# Substitutions in a minibinder against an Rrf2 family regulator

The target is an Rrf2 family transcriptional regulator from Acidithiobacillus, or possibly one domain of it: MMFSKSSECALRAMIYIAARKPGTPVLSRDVAEYLGMPIQCITKIMRGLAKRGLLESLKGRGGGFVLTRNADSLNILDVVEAVEGRLTPHCLLGLKVCADETACPVHCQWAQLRGQEMEVLRQQSIGAMAQMLFASPGNLA

The starting design is a 72-residue minibinder: SALARRVKRMTARIQRRLQRLMRAGSSGRHFLVAARFLTVMKNSKSLEEMAAGLEAVERMVEELEEEQRRAQ

The predicted pose of the binder on its target:
């Protein structure tokens, strides 16, 4: 599995929120209904994202969460790092650390492939993902 | 042109399949495939290059859909 279940859910939640009008608070209930997940799980994820600075929790009647940054300034790895802490080659490549001075040839090939995958993920924003998921098919051009 | 129409059809088809995978959730590989799709759409320098990239993305989508079926 590329990401933990928590990271996968956090990513989908962030993409859903990014698809809303900027500045409009999004309730945990609405996210839970969209994702088909228990509200307790979603609430915990969203509070964690707020603790890490990606969401701001609004107090008072209505409540909800808003993005703290422009969705086009966030990428997938930013969200995963917020949930998991720091991403290292070790986390993506199992238990072996990609250290050039100790790696076998196969190990170096793994590091290069993971670097390419990470770069692809860095190149696309949460905002671009939201647009792709919520636009009518064929209108991305 | 015929190539432009083919690219449009492939794009729409891939987008619909990715939307279903993203809503349902999975192992996380669907985010990588979605990112590769957006990269092809953004960075291709010709319709021929875009068509080839979209064909590769569509194979990855098919693999994800097969993965999802096996997990159920």
């Amino acid at each position: 599995m590329m990401f933990s279940k928590s990271s996968e859910c956090a990513l989908r939640a962030m993409i859903y929120i990014a698809a809303r009008k900027p500045g409009t608070p999004v309730l945990s209930r609405d996210v839970a209904e969209y994702l088909g997940m228990p509200i307790q799980c979603i609430t915990k994820i969203m509070r964690g994202l707020a603790k890490r600075g990606l969401l701001e929790s609004l107090k008072g009647r209505g409540g909800g969460f808003v993005l703290t940054r422009n969705a086009d300034s966030l990428n997938i790895l930013d969200v995963v790092e917020a949930v998991e802490g720091r991403l290292t080659p070790h986390c993506l490549l199992g238990l072996k650390v990609c250290a050039d001075e100790t790696a076998c040839p196969v190990h170096c090939q793994w590091a290069q492939l993971r670097g390419q995958e990470m770069e692809v993920l860095r190149q696309q924003s949460i905002g671009a993902m939201a647009q792709m998921l919520f636009a009518s098919p064929g209108n991305l051009a | 042109s015929a190539l432009a129409r083919r690219v449009k059809r492939m794009t729409a088809r891939i987008q619909r399949r990715l939307q279903r995978l993203m809503r349902a959730g999975s192992s996380g590989r669907h985010f990588l495939v979605a990112a590769r799709f957006l990269t092809v759409m953004k960075n291709s320098k010709s319709l021929e290059e875009m068509a080839a990239g979209l064909e590769a993305v569509e194979r990855m989508v098919e693999e994800l859909e097969e993965e999802q079926r096996r997990a159920q």

The binder meets the target with two helices and the loop between them. Helix 1 lies against the target's C-terminal stretch, M132 to L140, where binder Q15 and Q19 form hydrogen bonds to the backbone. The loop passes target E8 and R12. Helix 2 sets F31 against target L11 and I15, then runs along target V120, Q124, M129 and M132.

All structures here are models, and whether a substitution strengthens, weakens or maintains binding is assessed by computation, not measurement. Each candidate is made from, and compared with, the best design so far, called the parent.

1. L32Y, K42Q and N43K together are predicted to improve binding. All three lie in helix 2. Y32 keeps the leucine's contacts with target M2, E117 and V120 but loses L121. Where K42 only grazes target Q123 and Q124, Q42 forms a hydrogen bond to Q124, and position 43 has no stable contact before or after. The new bond is a plausible contributor, though the substitutions are not tested separately. This candidate becomes the parent.

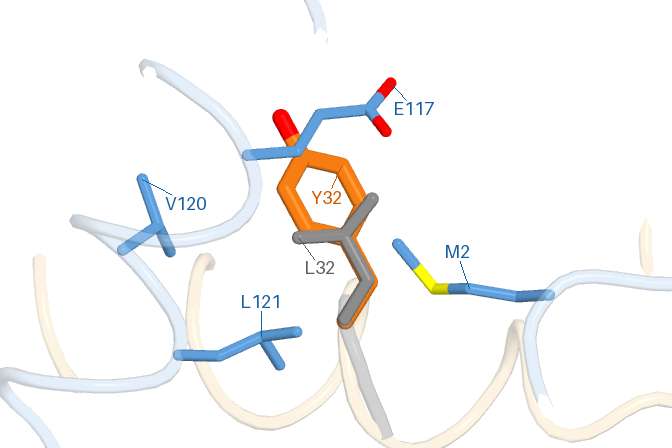
L32Y beside target M2, E117, V120 and L121, with the old side chain gray, the new one orange and target residues blue. Throughout, dashed lines are the polar contacts of just the one model drawn; the discussion ignores those that don't recur across predictions.

2. Q15R in helix 1, with G25I in the loop, gives a far poorer predicted binder. Q15 hydrogen-bonds to the backbone of target M132, A135 and G138, whereas neither R15 nor I25 holds a lasting contact. The binder shifts, and its A12 and R16 come away from target P137. Losing the glutamine may unseat helix 1, and replacing a flexible glycine could also strain the loop.

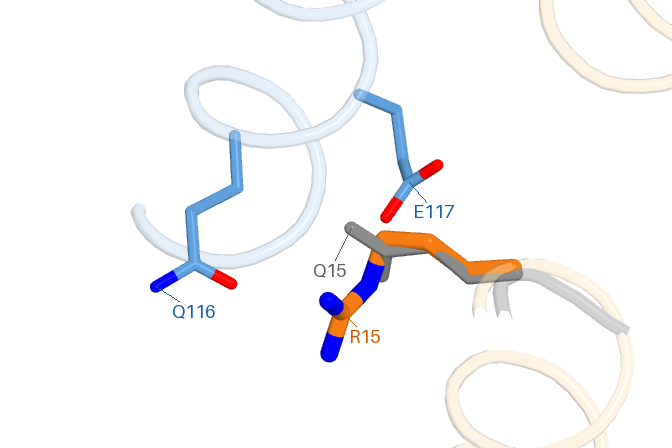
Q15R with target Q116 and E117, the old binder laid onto the new pose.

3. With F31Q and M41I, both in helix 2, the modelled interface improves. The contacts do not explain why. F31 rests against target F3, E8, L11, R12 and I15, while Q31 keeps only L11. I41 just brushes target L140, where M41 has no regular partner. Binder Q15 also loses its bond to target G138, and binder R23 lets go of target R12 and Y34. Both substitutions are carried forward.

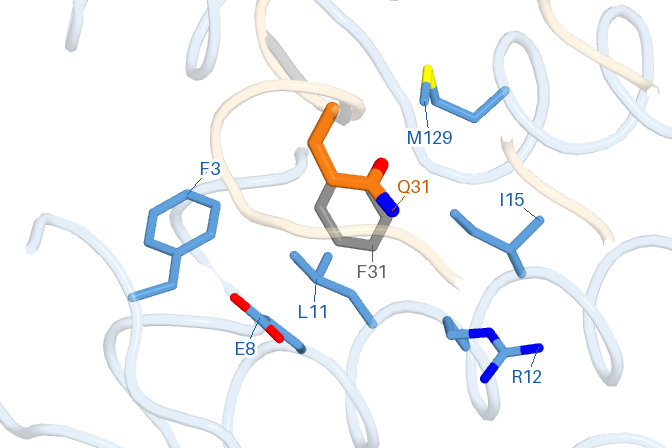
F31Q among target F3, E8, L11, R12, I15 and M129.

4. F37D alone is predicted to impair binding severely. From helix 2, F37 lays its ring against target M132 and L140, and with aspartate the binder can no longer be placed reliably. A short, charged side chain probably cannot cover these nonpolar residues, and burying it would cost hydration. The parent stays.

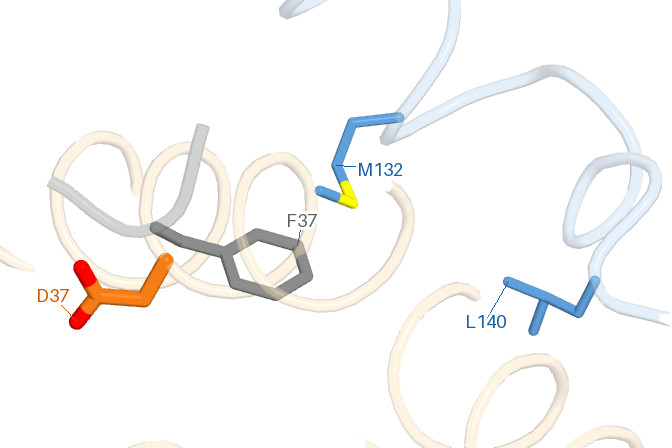
F37D beside target M132 and L140.

5. S27Y, L38K and Q42T are predicted to be very harmful as a set. In the parent, loop residue S27 skims target E8, L38 nestles among target Q124, A128, M129 and M132, and Q42 bonds to Q124. The candidate has no dependable bound arrangement. A lysine charge in the largely hydrophobic seat of L38 is a likely cause, but the other substitutions may share the blame.

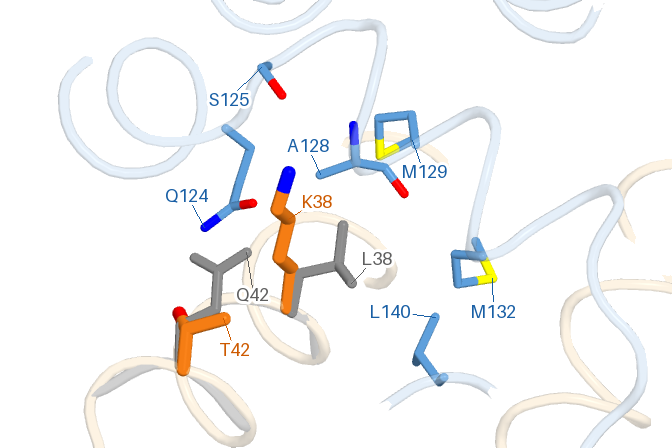
L38K and Q42T, laid onto the parent's pose, with target Q124, S125, A128, M129, M132 and L140.

6. L38M is predicted to be harmless, with no clear gain. Methionine keeps target Q124 and M132 and trades A128 and M129 for L140. Meanwhile, binder M22 gains packing against target M132 as binder Q15 loses it. The site seems to accept another nonpolar side chain of similar size. The parent keeps L38.

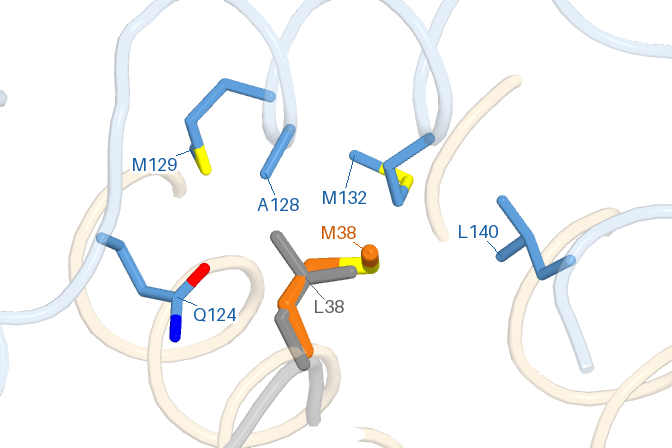
L38M among target Q124, A128, M129, M132 and L140.

7. S27H and G28S, where the loop enters helix 2, leave predicted binding about the same. H27 only brushes target K5 and E8. S28 retains the glycine's backbone hydrogen bond to target E8, adds a side-chain bond to it, and lies against target M2, F3 and E8. Extra contacts need not help, perhaps because a new hydrogen bond often just replaces one to water. Neither substitution is kept.

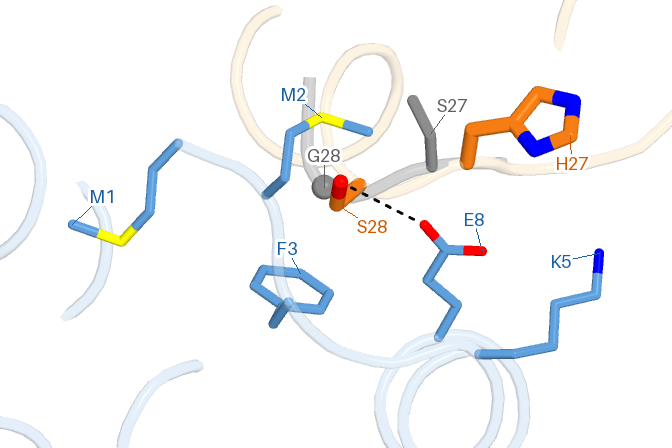
G28S and S27H near target M1, M2, F3, K5 and E8.

8. With L18E, Q31Y and L38G, the modelled interface deteriorates sharply. The parent's L18 and L38 both touch target M132, one from each helix, and its Q31 touches target L11. The candidate's placement is too uncertain to assign contacts. Putting a charge at 18 and removing the side chain at 38 probably undermines the hydrophobic cover over M132, while the effect of Y31 cannot be separated out.

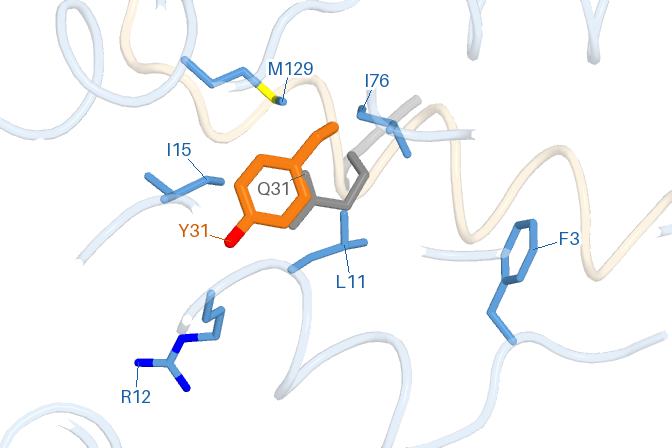
Q31Y among target F3, L11, R12, I15, I76 and M129.

9. R36G by itself makes a much poorer predicted binder. R36 leans on target V120, and glycine offers nothing in its place. That lost contact seems small for so large an effect. Glycine also favors helices far less than arginine does, so it may loosen helix 2 in the middle of its binding face. The parent is unchanged.

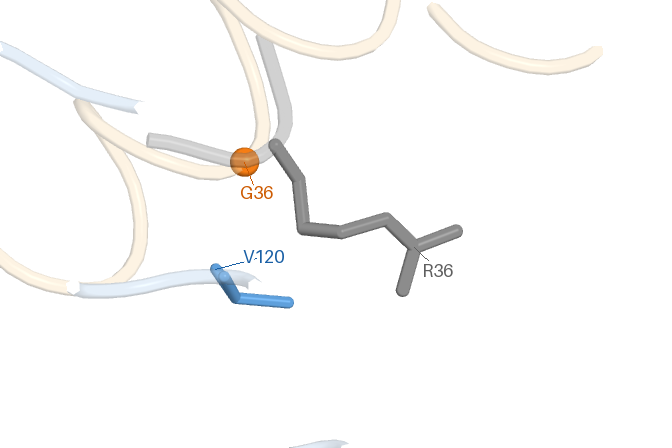
R36G beside target V120.

10. Pairing S27N with A34I is predicted to impair binding greatly. N27, like serine, hardly reaches target E8. In helix 2, A34 sits against target M129, and I34 touches M132 and L133 as well. The added contacts do not account for the loss. One possibility is that branched isoleucine crowds a space suited to alanine, although A34I is not tested alone.

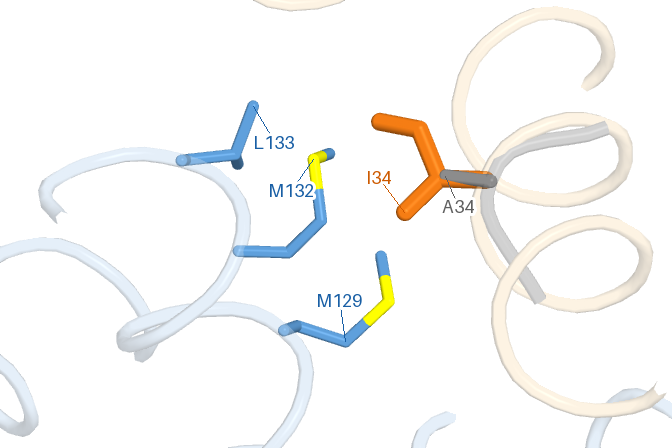
A34I against target M129, M132 and L133.

11. A12Y, Q15Y and G25W yield a far poorer predicted binder. Local contacts change little: Y12 still meets target P137, Y15 keeps the packing and the bonds to the backbone of target M132 and A135, and W25 only grazes target R12. Elsewhere, binder L18 loses target M132, which binder A34 now touches, and binder F37 loses target L140. Three bulky rings may disturb the neighboring fit even while the hydrogen bonds survive.

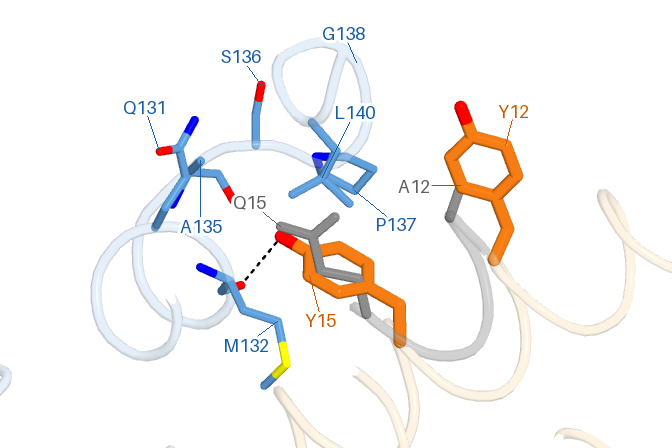
Q15Y and A12Y with target Q131, M132, A135, S136, P137, G138 and L140.

12. Under Q15F, L18Y and Q31L, the modelled interface deteriorates badly. F15 spreads onto target A135 and S136 but cannot make the glutamine's hydrogen bonds. Y18 adds target L133, while binder Q19 loses both its packing there and its bond to target M132. L31, like Q31, touches only target L11. New contacts from binder S26 to target R12 and from binder A34 to target M132 apparently cannot make up for the lost polar anchoring of helix 1.

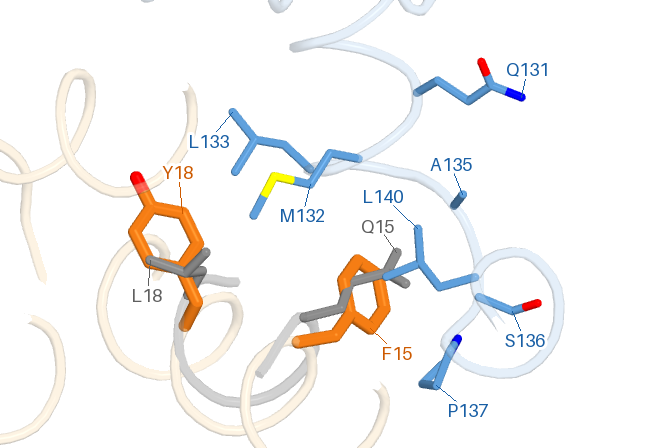
Q15F and L18Y with target Q131, M132, L133, A135, S136, P137 and L140.

13. Q15M on its own is predicted to be very harmful. Methionine preserves the packing against target M132, P137 and L140 but lacks the amide that bonds to the backbone of M132 and A135. Binder R23 regains its backbone bond to target R12, without rescuing the candidate. This single substitution suggests that packing is not enough at position 15 and that its hydrogen bonds matter. Candidate 3 remains the parent.

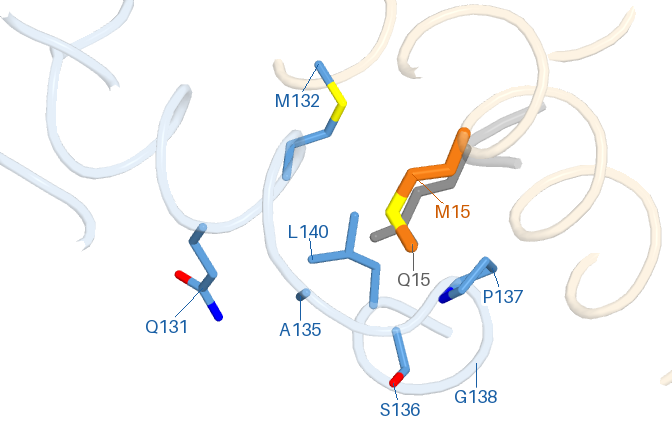
Q15M beside target Q131, M132, A135, S136, P137, G138 and L140.

14. Q31F, a return to the starting residue, is predicted to improve binding. Glutamine reaches only target L11, whereas the ring reaches L11, I15 and M129, a nonpolar pocket that it probably fills better. The backbones of binder R23 and R29 also gain hydrogen bonds to target R12 and M1, respectively. This candidate becomes the parent. It differs from candidate 1 only by M41I, which points to I41 as the source of the predicted gain in candidate 3.

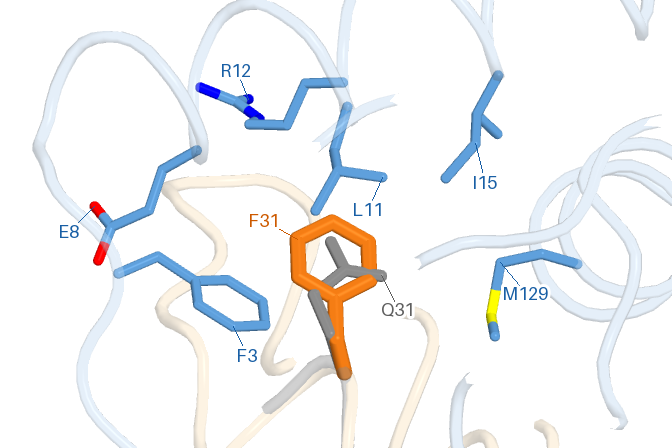
Q31F among target F3, E8, L11, R12, I15 and M129.

15. Q19M, A24W and A35R are predicted to impair binding drastically. In the parent, Q19 bonds to the backbone of target M132, L133 and A135, loop residue A24 skims target R12, and A35 tucks against target V120, L121 and Q124. No trustworthy complex emerges for the candidate. Either removing the amide at 19 or forcing a long, charged side chain into the space at 35 could be responsible, and W24 may contribute.

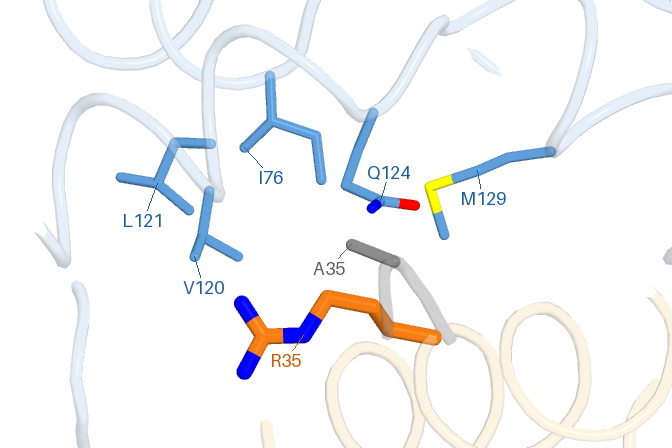
A35R among target I76, V120, L121, Q124 and M129.

16. S26N, F37W and K43L make a poorer predicted binder. N26 still meets target R12, W37 still covers target M132 and L140, and L43 gives up a marginal contact with target Q123. The clearer losses lie elsewhere: binder Q15 leaves target L140, binder L38 leaves target M132, and binder R29 loses its bond to target M1. The larger ring at 37 may displace its neighbors, though it is not tested alone.

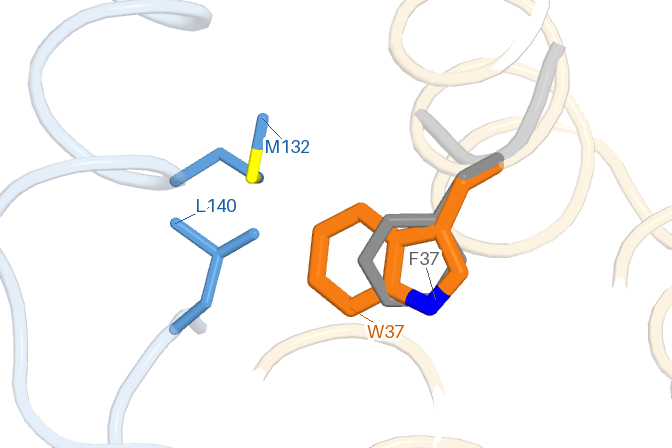
F37W beside target M132 and L140.

17. Q15M combined with A35L is predicted to be highly harmful. The parent's Q15 bonds to the target backbone, and its A35 fits against target V120, L121 and Q124, but the candidate cannot be positioned with confidence. Since Q15M alone still gives a defined complex, leucine at 35 may add a problem of its own, probably crowding. The parent stands.

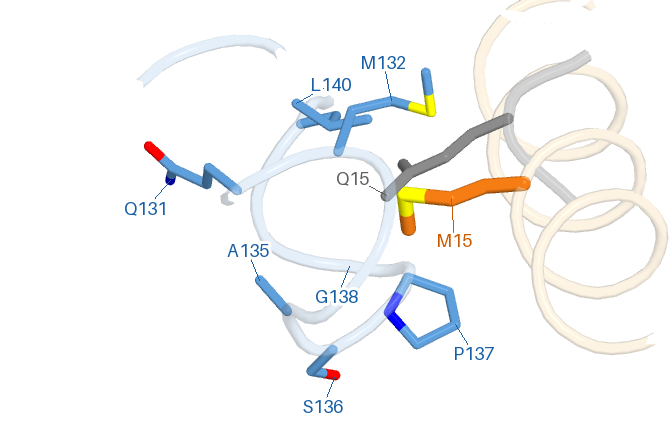
Q15M with target Q131, M132, A135, S136, P137, G138 and L140.

The best design overall is candidate 14: SALARRVKRMTARIQRRLQRLMRAGSSGRHFYVAARFLTVIQKSKSLEEMAAGLEAVERMVEELEEEQRRAQ

It carries L32Y, M41I, K42Q and N43K. It is a far better predicted binder than the starting design, and its interface is modelled with confidence.

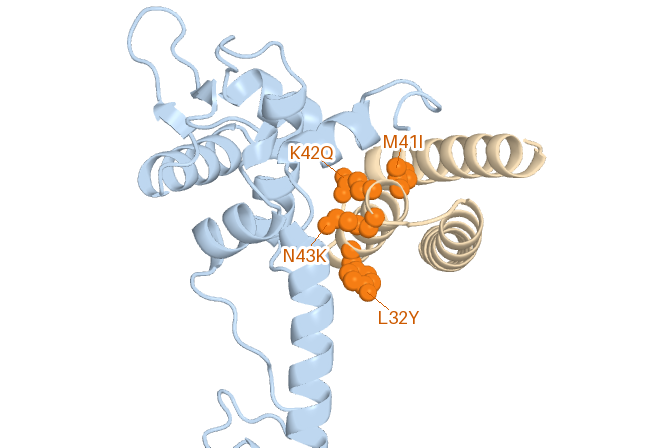
The whole final complex, with the target pale blue, the binder pale orange and the side chains that differ from the start as orange spheres.

Against this target, the predictions favor a binder that combines hydrogen bonds to the C-terminal backbone with closely fitted nonpolar packing. On helix 1, that means glutamine at 15 and, on less direct evidence, at 19, with L18 against target M132. On helix 2, they favor phenylalanine at 31 for the pocket of target L11, I15 and M129, phenylalanine at 37 over target M132 and L140, and leucine or methionine at 38. Isoleucine is preferred to methionine at 41 despite its slight contact, while Y32, Q42 and K43 are supported only as a group.

The predictions argue against methionine at binder position 15, glycine in place of R36 and aspartate at 37. More tentatively, because these substitutions come with others, they disfavor charge at 18 or 38 and larger side chains in place of A34 and A35, where helix 2 appears to lie close against the target.